Student: The target is a CHCH domain-containing protein from Mesangiospermae.

Target sequence: MGNTVDAAGNPIPTSAVLMAASKHIATRCRDENVAFLKCKKDDPNPEKCLDKGHQVTRCVLSLLKDLHQRCTKEMDAYAGCMYYHTNEFELCRKEQKEFEKACPL

Starting minibinder: QSVEDLSDKDWDKLVKEAMKEAKKEVKKILKEEGGKSPESLKIRAIIALYDFLIVIAEKLEKQ

Computed backbone of the complex, before any changes:
Amino acid sequence: MGNTVDAAGNPIPTSAVLMAASKHIATRCRDENVAFLKCKKDDPNPEKCLDKGHQVTRCVLSLLKDLHQRCTKEMDAYAGCMYYHTNEFELCRKEQKEFEKACPL
Amino acid sequence: QSVEDLSDKDWDKLVKEAMKEAKKEVKKILKEEGGKSPESLKIRAIIALYDFLIVIAEKLEKQ
């Protein structure tokens, strides 16, 4: 999977896409992430945490779609830059700043 | 600790570590199961997403 979007134009949650959107995910899906983390730490039955894990997945995939709809060019540029440079953040700072400007956290 | 409390460099380091740990966990799962079906591959991708996000959440709470 060499691209950051699929044939329909939806963002693919590859490492480049997830790392490019990592601040937005940590900000916007924090409650879901923390709930899942607490569940895994507190509950010896991992089956009980599957629903919270699905909530994380739903939140992240929804957020990636929303970001891509609102900031198509900026998100594609940043995730594409990360993909091209093998997730080297320092080589993609311009794209990062444009993306964060277009879609604030 | 919030995302805004971290410099870009500190955030980069945290995210790189999280992704590395998530990839290691996915490789461990694939070794144990053998990746037998397309449905199994989708589940593994979802697990890798969980692990990446969980490691980030854990690191933010510790800082």

Tutor: Every structure and outcome we discuss is a computed prediction rather than a measurement.

Student: What happens in the first round, with E4R and D12Y?

Tutor: The modelled interface deteriorates sharply. The binder's E4, in a loop, only grazes the target's L105, while D12, in the first helix, rests against target F89 and forms a salt bridge with R93. The variant has no reliable placement on the target. Tyrosine cannot supply that bridge's negative charge, a plausible cause, but the two mutations cannot be separated.

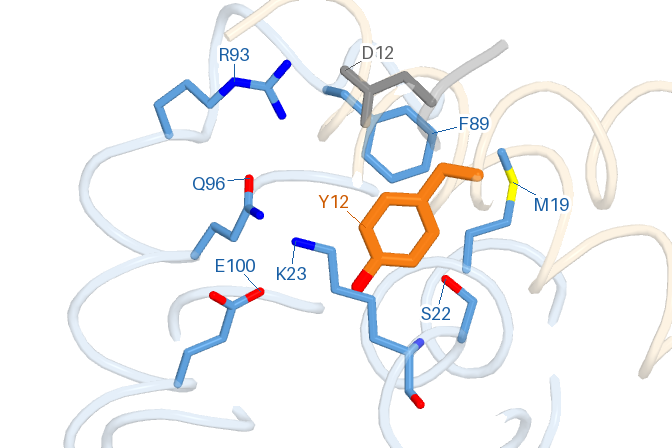
D12Y, with the variant overlaid on the earlier pose near target F89 and R93, shows the old side chain in gray, the new in orange and target residues in blue. Throughout, dashed lines are the polar contacts of just the one model drawn; only those that persist from model to model count as bonds in the text.

Student: What about V15F with L60W?

Tutor: This pair comes out far behind in the prediction. V15, in the first helix, nestles against the target's M19, S22 and F89, and L60, in the second, brushes target A26 and R30. With both enlarged, no dependable pose emerges. Either ring might crowd the interface.

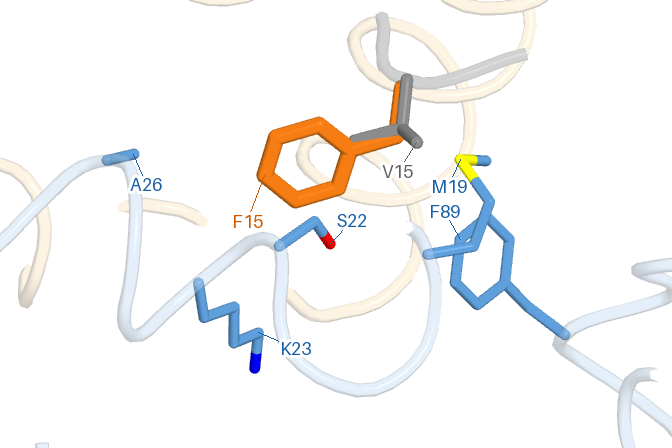
V15F is shown with target M19, S22 and F89.

Student: And A45L alone?

Tutor: The modelled interaction is essentially unchanged. Neither alanine nor leucine at this second-helix position keeps steady contact with the target, so the added hydrophobic surface apparently goes unused. The starting design remains the parent sequence.

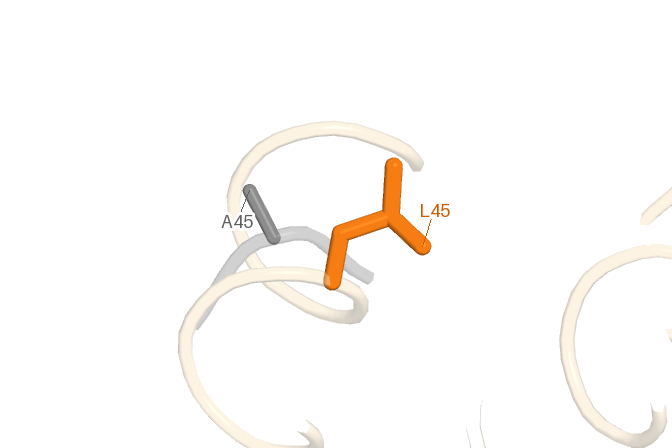
A45L is shown, with no target residue near enough to draw.

Student: How does W11F fare?

Tutor: It is predicted to diminish binding. W11, in the first helix, lies against the target's S22, K23 and A26 and hydrogen-bonds to S22. Phenylalanine is smaller and lacks the ring NH, which may explain why this variant has no trustworthy pose.

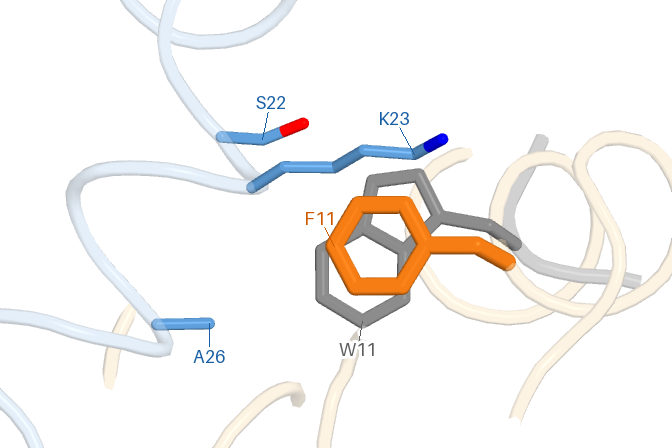
W11F is shown beside target S22, K23 and A26.

Student: What does L53A do?

Tutor: The modelled interface improves. In the second helix, leucine packs against the target's I25 and V60, whereas alanine only skims I25, N33 and V56. Meanwhile, binder M19 gains contact with target L18, and binder F52 with target S22. Perhaps the shorter side chain lets its neighbors settle closer. L53A joins the parent sequence.

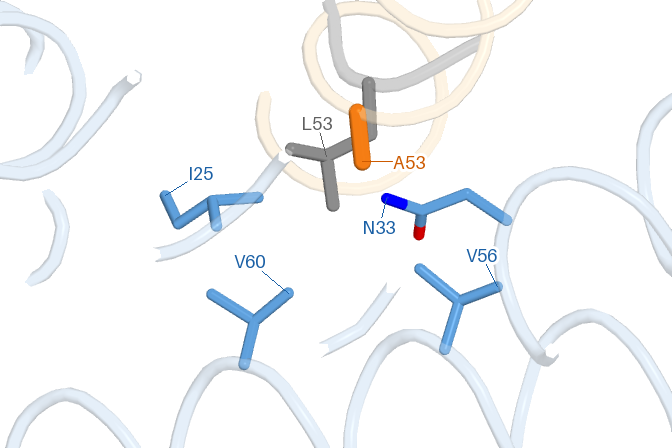
L53A is shown among target I25, N33, V56 and V60.

Student: And L49A on that background?

Tutor: The modelled interaction gets stronger. L49, a helical turn from position 53, touches the target's L18, V56, V60 and L61, and alanine retains only L18. However, binder Y50 now reaches target V56, and binder F52 reaches target I25. Less bulk here seems to help the aromatic residues seat themselves. The parent sequence now carries both alanines.

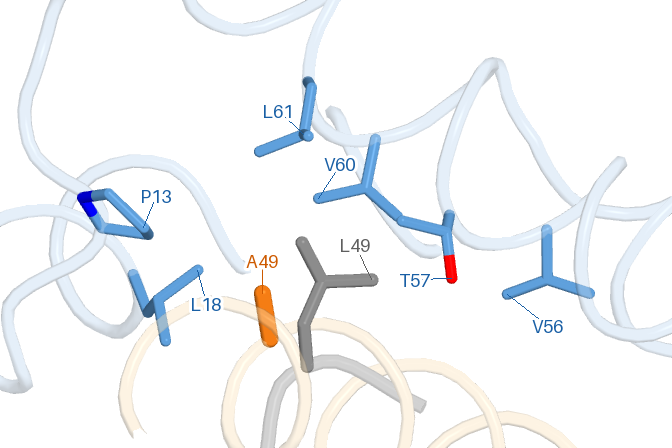
L49A is shown with target L18, V56, V60 and L61.

Student: What comes of A53N?

Tutor: It falls far behind in the prediction. Where alanine makes only glancing contact, asparagine presses on the target's I25 and V60 and hydrogen-bonds to N33, while binder F52 loses target I25. Burying a polar amide among hydrophobic side chains probably costs more than the hydrogen bond repays.

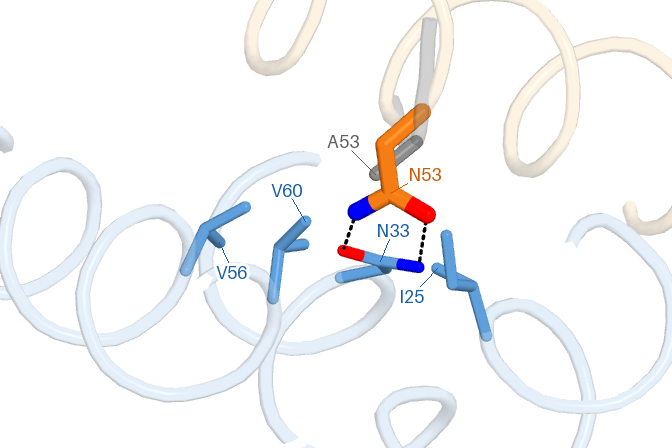
A53N is shown with target I25, N33 and V60.

Student: How about F52Y together with L60V?

Tutor: Predicted binding drops steeply. In the parent sequence, F52 sits against the target's L18, M19, S22 and I25, and L60 just reaches target A26. Neither replacement holds steady contact, and a new salt bridge between binder D51 and target K40 suggests a shifted pose. Tyrosine's hydroxyl may be the trouble, though this round does not isolate it.

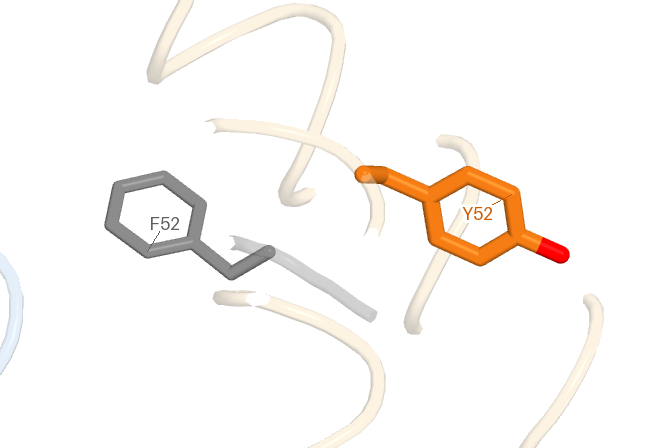
F52Y is shown with the old binder overlaid on the new pose and no target residue near enough to draw.

Student: What is the result of D12E?

Tutor: The prediction is about level. Like aspartate, glutamate lies against the target's F89 and pairs with R93, although binder D8 stops packing against R93. Either acid seems to serve, and the parent sequence keeps D12.

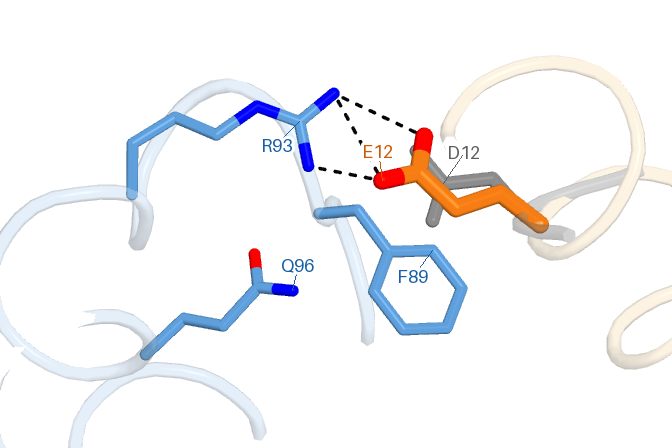
D12E is shown next to target F89 and R93.

Student: And K16L?

Tutor: The modelled interface holds steady. This first-helix lysine leans on the target's F89, and leucine touches both F89 and target M19. Lysine's long hydrocarbon stem may already do much of what leucine offers, and K16 stays.

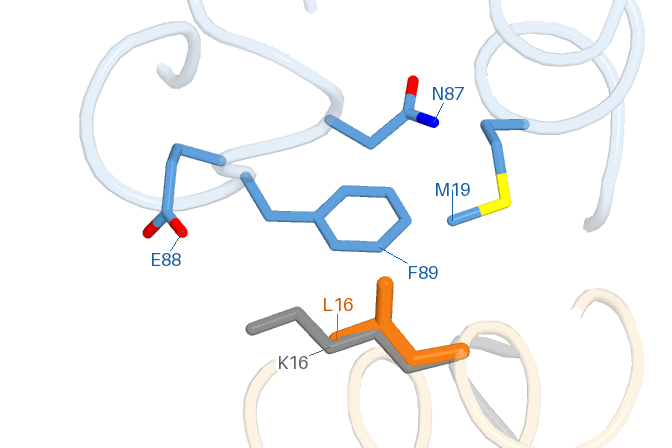
K16L is shown near target M19, E88 and F89.

Student: Where does A53Q land?

Tutor: Far behind the parent sequence in the prediction. Glutamine packs against the target's I25, which alanine only skims, but the first helix loses contacts: binder V15 with target S22, and binder M19 with target S15 and L18. Since alanine outperforms leucine and both amides, I infer that this spot suits a small nonpolar residue.

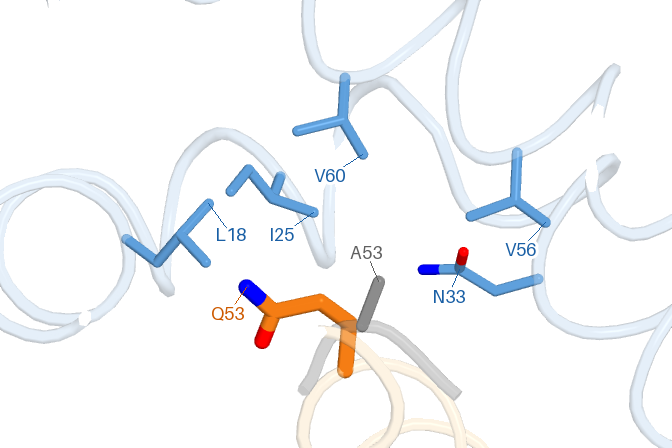
A53Q is shown among target I25, N33, V56 and V60.

Student: What if D12E comes with I56F?

Tutor: The modelled interaction gets much weaker. E12 preserves the contacts with the target's F89 and R93. In the second helix, I56 grazes target S22 and A26, whereas phenylalanine bears on A26; binder F52 also loses target M19, and binder I54 loses target N33. D12E alone is neutral on this parent sequence, so suspicion falls on the ring, which may wedge the helix outward.

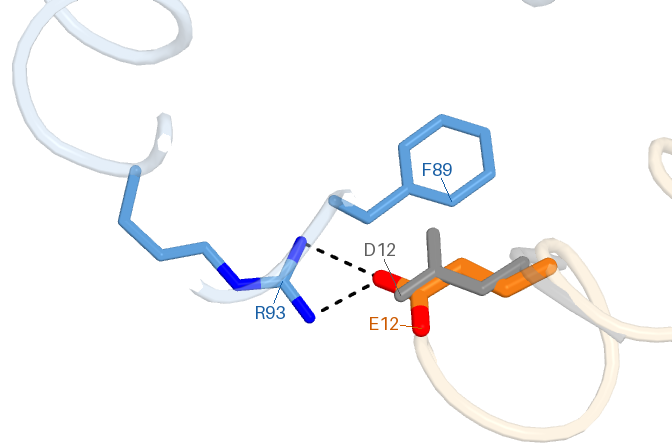
D12E is shown with target F89 and R93.

Student: What do A45L and A48L do together?

Tutor: They are predicted to boost binding. In this parent sequence, A45 already touches the target's P13, and leucine extends that contact to T14. One turn along, A48 scarcely reaches target L18, while leucine packs against it. Both plausibly cover more nonpolar surface. A48L is untested alone, and the neutral A45L result comes from a different background, so the credit goes to the pair. Both enter the parent sequence.

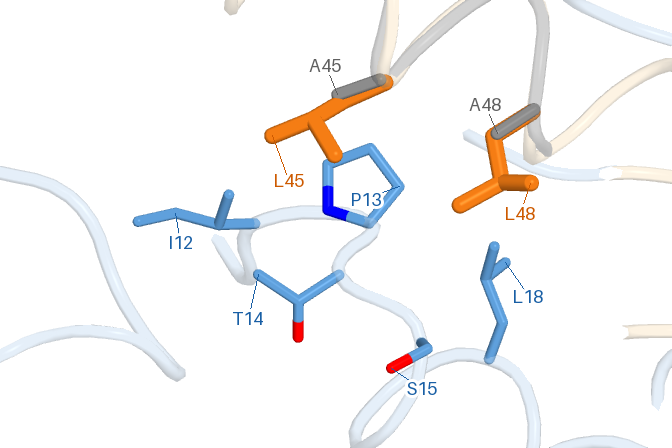
A45L and A48L are shown with target P13, T14 and L18.

Student: How does A49F turn out?

Tutor: The modelled interface deteriorates badly. Alanine touches just the target's L18, while phenylalanine also reaches P13, T57 and L61. Yet binder L45 loses target T14, F52 loses I25, and I54 loses N33. As with leucine here, a large side chain seems to make its own contacts at its neighbors' expense.

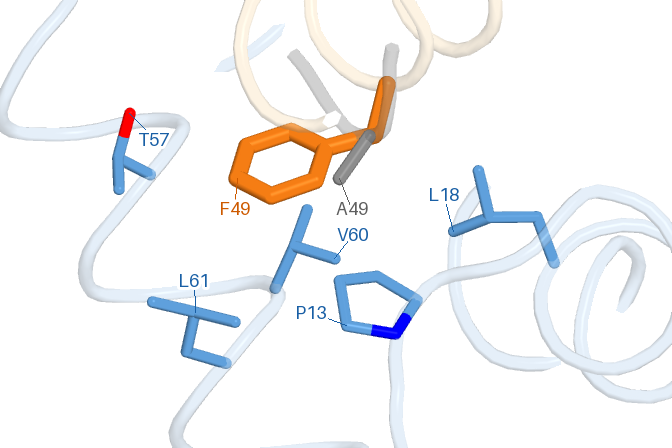
A49F is shown with target P13, L18, T57 and L61.

Student: What about W11F combined with E58K?

Tutor: Predicted binding hardly moves. F11 keeps the target's S22 and K23 but gives up A26 and the hydrogen bond. Position 58, in the second helix, touches target L37 with either charge. The contacts do not explain why W11F is tolerated now. The changed parent sequence or E58K could be responsible, and neither mutation is kept.

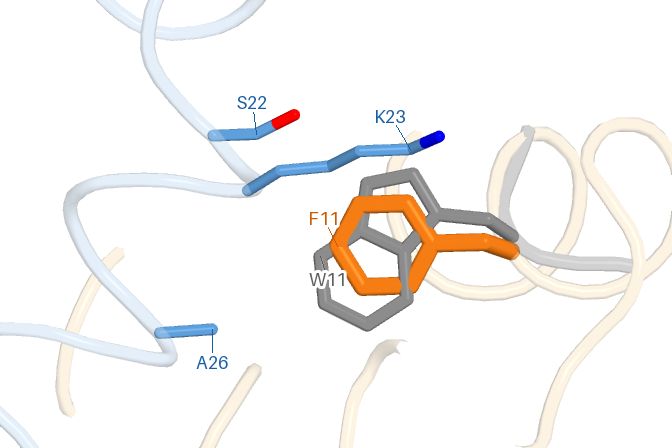
W11F is shown alongside target S22, K23 and A26.

Student: And V15A with A57Q?

Tutor: They come out roughly even with the parent sequence in the prediction. A15 retains the target's M19 and F89 but loses S22. In the second helix, A57 touches only target N33, whereas glutamine hydrogen-bonds to it and also reaches R30, V34 and L37. Binder D8 loses its salt bridge with target K97. Gains and losses may cancel, and the pair is set aside.

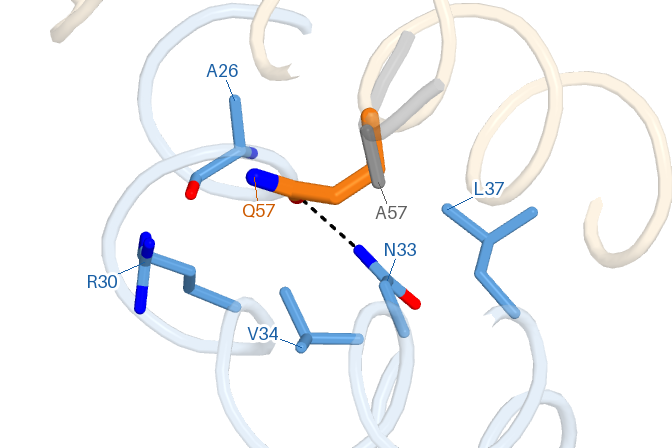
A57Q is shown with target R30, N33, V34 and L37.

Student: What does F52Y do by itself?

Tutor: The modelled interaction becomes far weaker. Tyrosine still meets the target's L18, M19 and S22 but loses I25, and binder I54 loses target N33. The only chemical difference is a hydroxyl, which probably fits poorly in this largely hydrophobic patch. That could also account for the earlier setback with L60V.

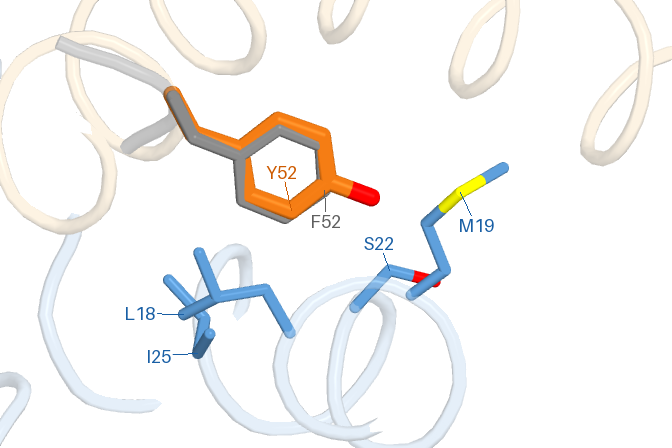
F52Y is shown with target L18, M19, S22 and I25.

Student: And D12E on the current parent sequence?

Tutor: The modelled interface neither improves nor deteriorates appreciably. Glutamate maintains the packing with the target's F89 and the bridge to R93, though binder K16 loses its bridge to target E88. The extra length brings no apparent benefit, so D12 remains.

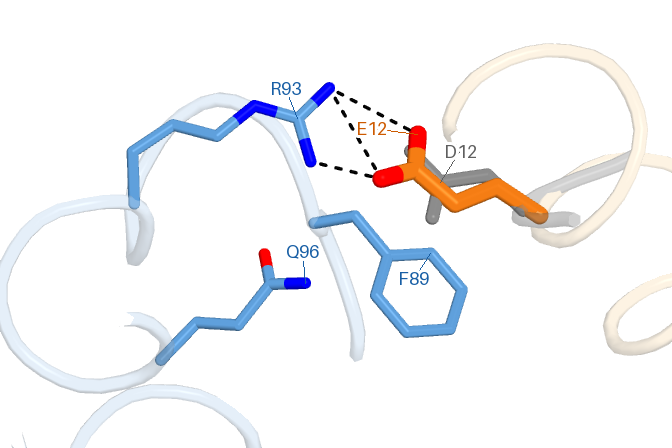
D12E is shown beside target F89, R93 and Q96.

Student: Which design is best overall?

Tutor: The one carrying A45L, A48L, L49A and L53A. It comes out far ahead of the start in the prediction, with a confidently modelled interface.

Final sequence: QSVEDLSDKDWDKLVKEAMKEAKKEVKKILKEEGGKSPESLKIRLIILAYDFAIVIAEKLEKQ

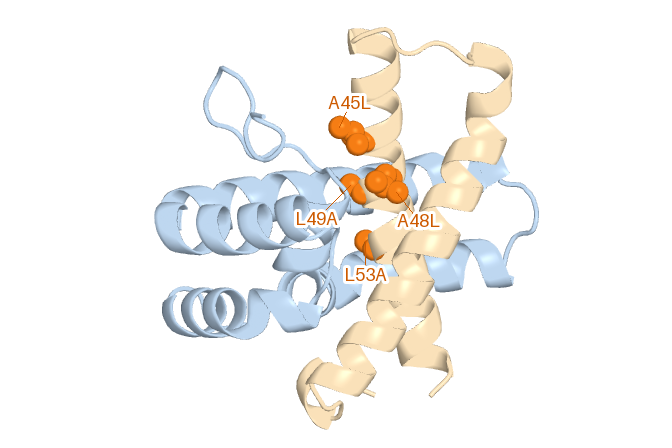
The final complex shows the target in pale blue, the binder in pale orange and side chains that differ from the start as orange spheres.

Student: So what does this target want from a binder?

Tutor: The predictions favor a closely seated, mostly hydrophobic second helix. Its center is phenylalanine at binder position 52, against the target's L18, M19, S22 and I25. Alanines at 49 and 53 appear to leave it room, while the leucine pair at 45 and 48 covers target P13, T14 and L18. Binder Y50 and I54 add packing around target F36 and V56, though neither is varied here.

On the first helix, the favored design has W11, V15 and M19 against the target's stretch from S15 to A26. Charged partners accompany them: binder D8 with target K23 and K97, binder K16 with target E88, and either acid at 12 with target R93. Positions 16 and 58 appear comparatively tolerant.

The predictions argue against large side chains at 49, leucine or amides at 53, a hydroxyl on the ring at 52, and probably phenylalanine at 56. Shrinking W11 is risky in at least one background, and bulky rings at 12, 15 and 60 are suspect, though tested only in pairs. Above all, they favor side chains that let their neighbors pack well, even when those side chains touch less of the target themselves.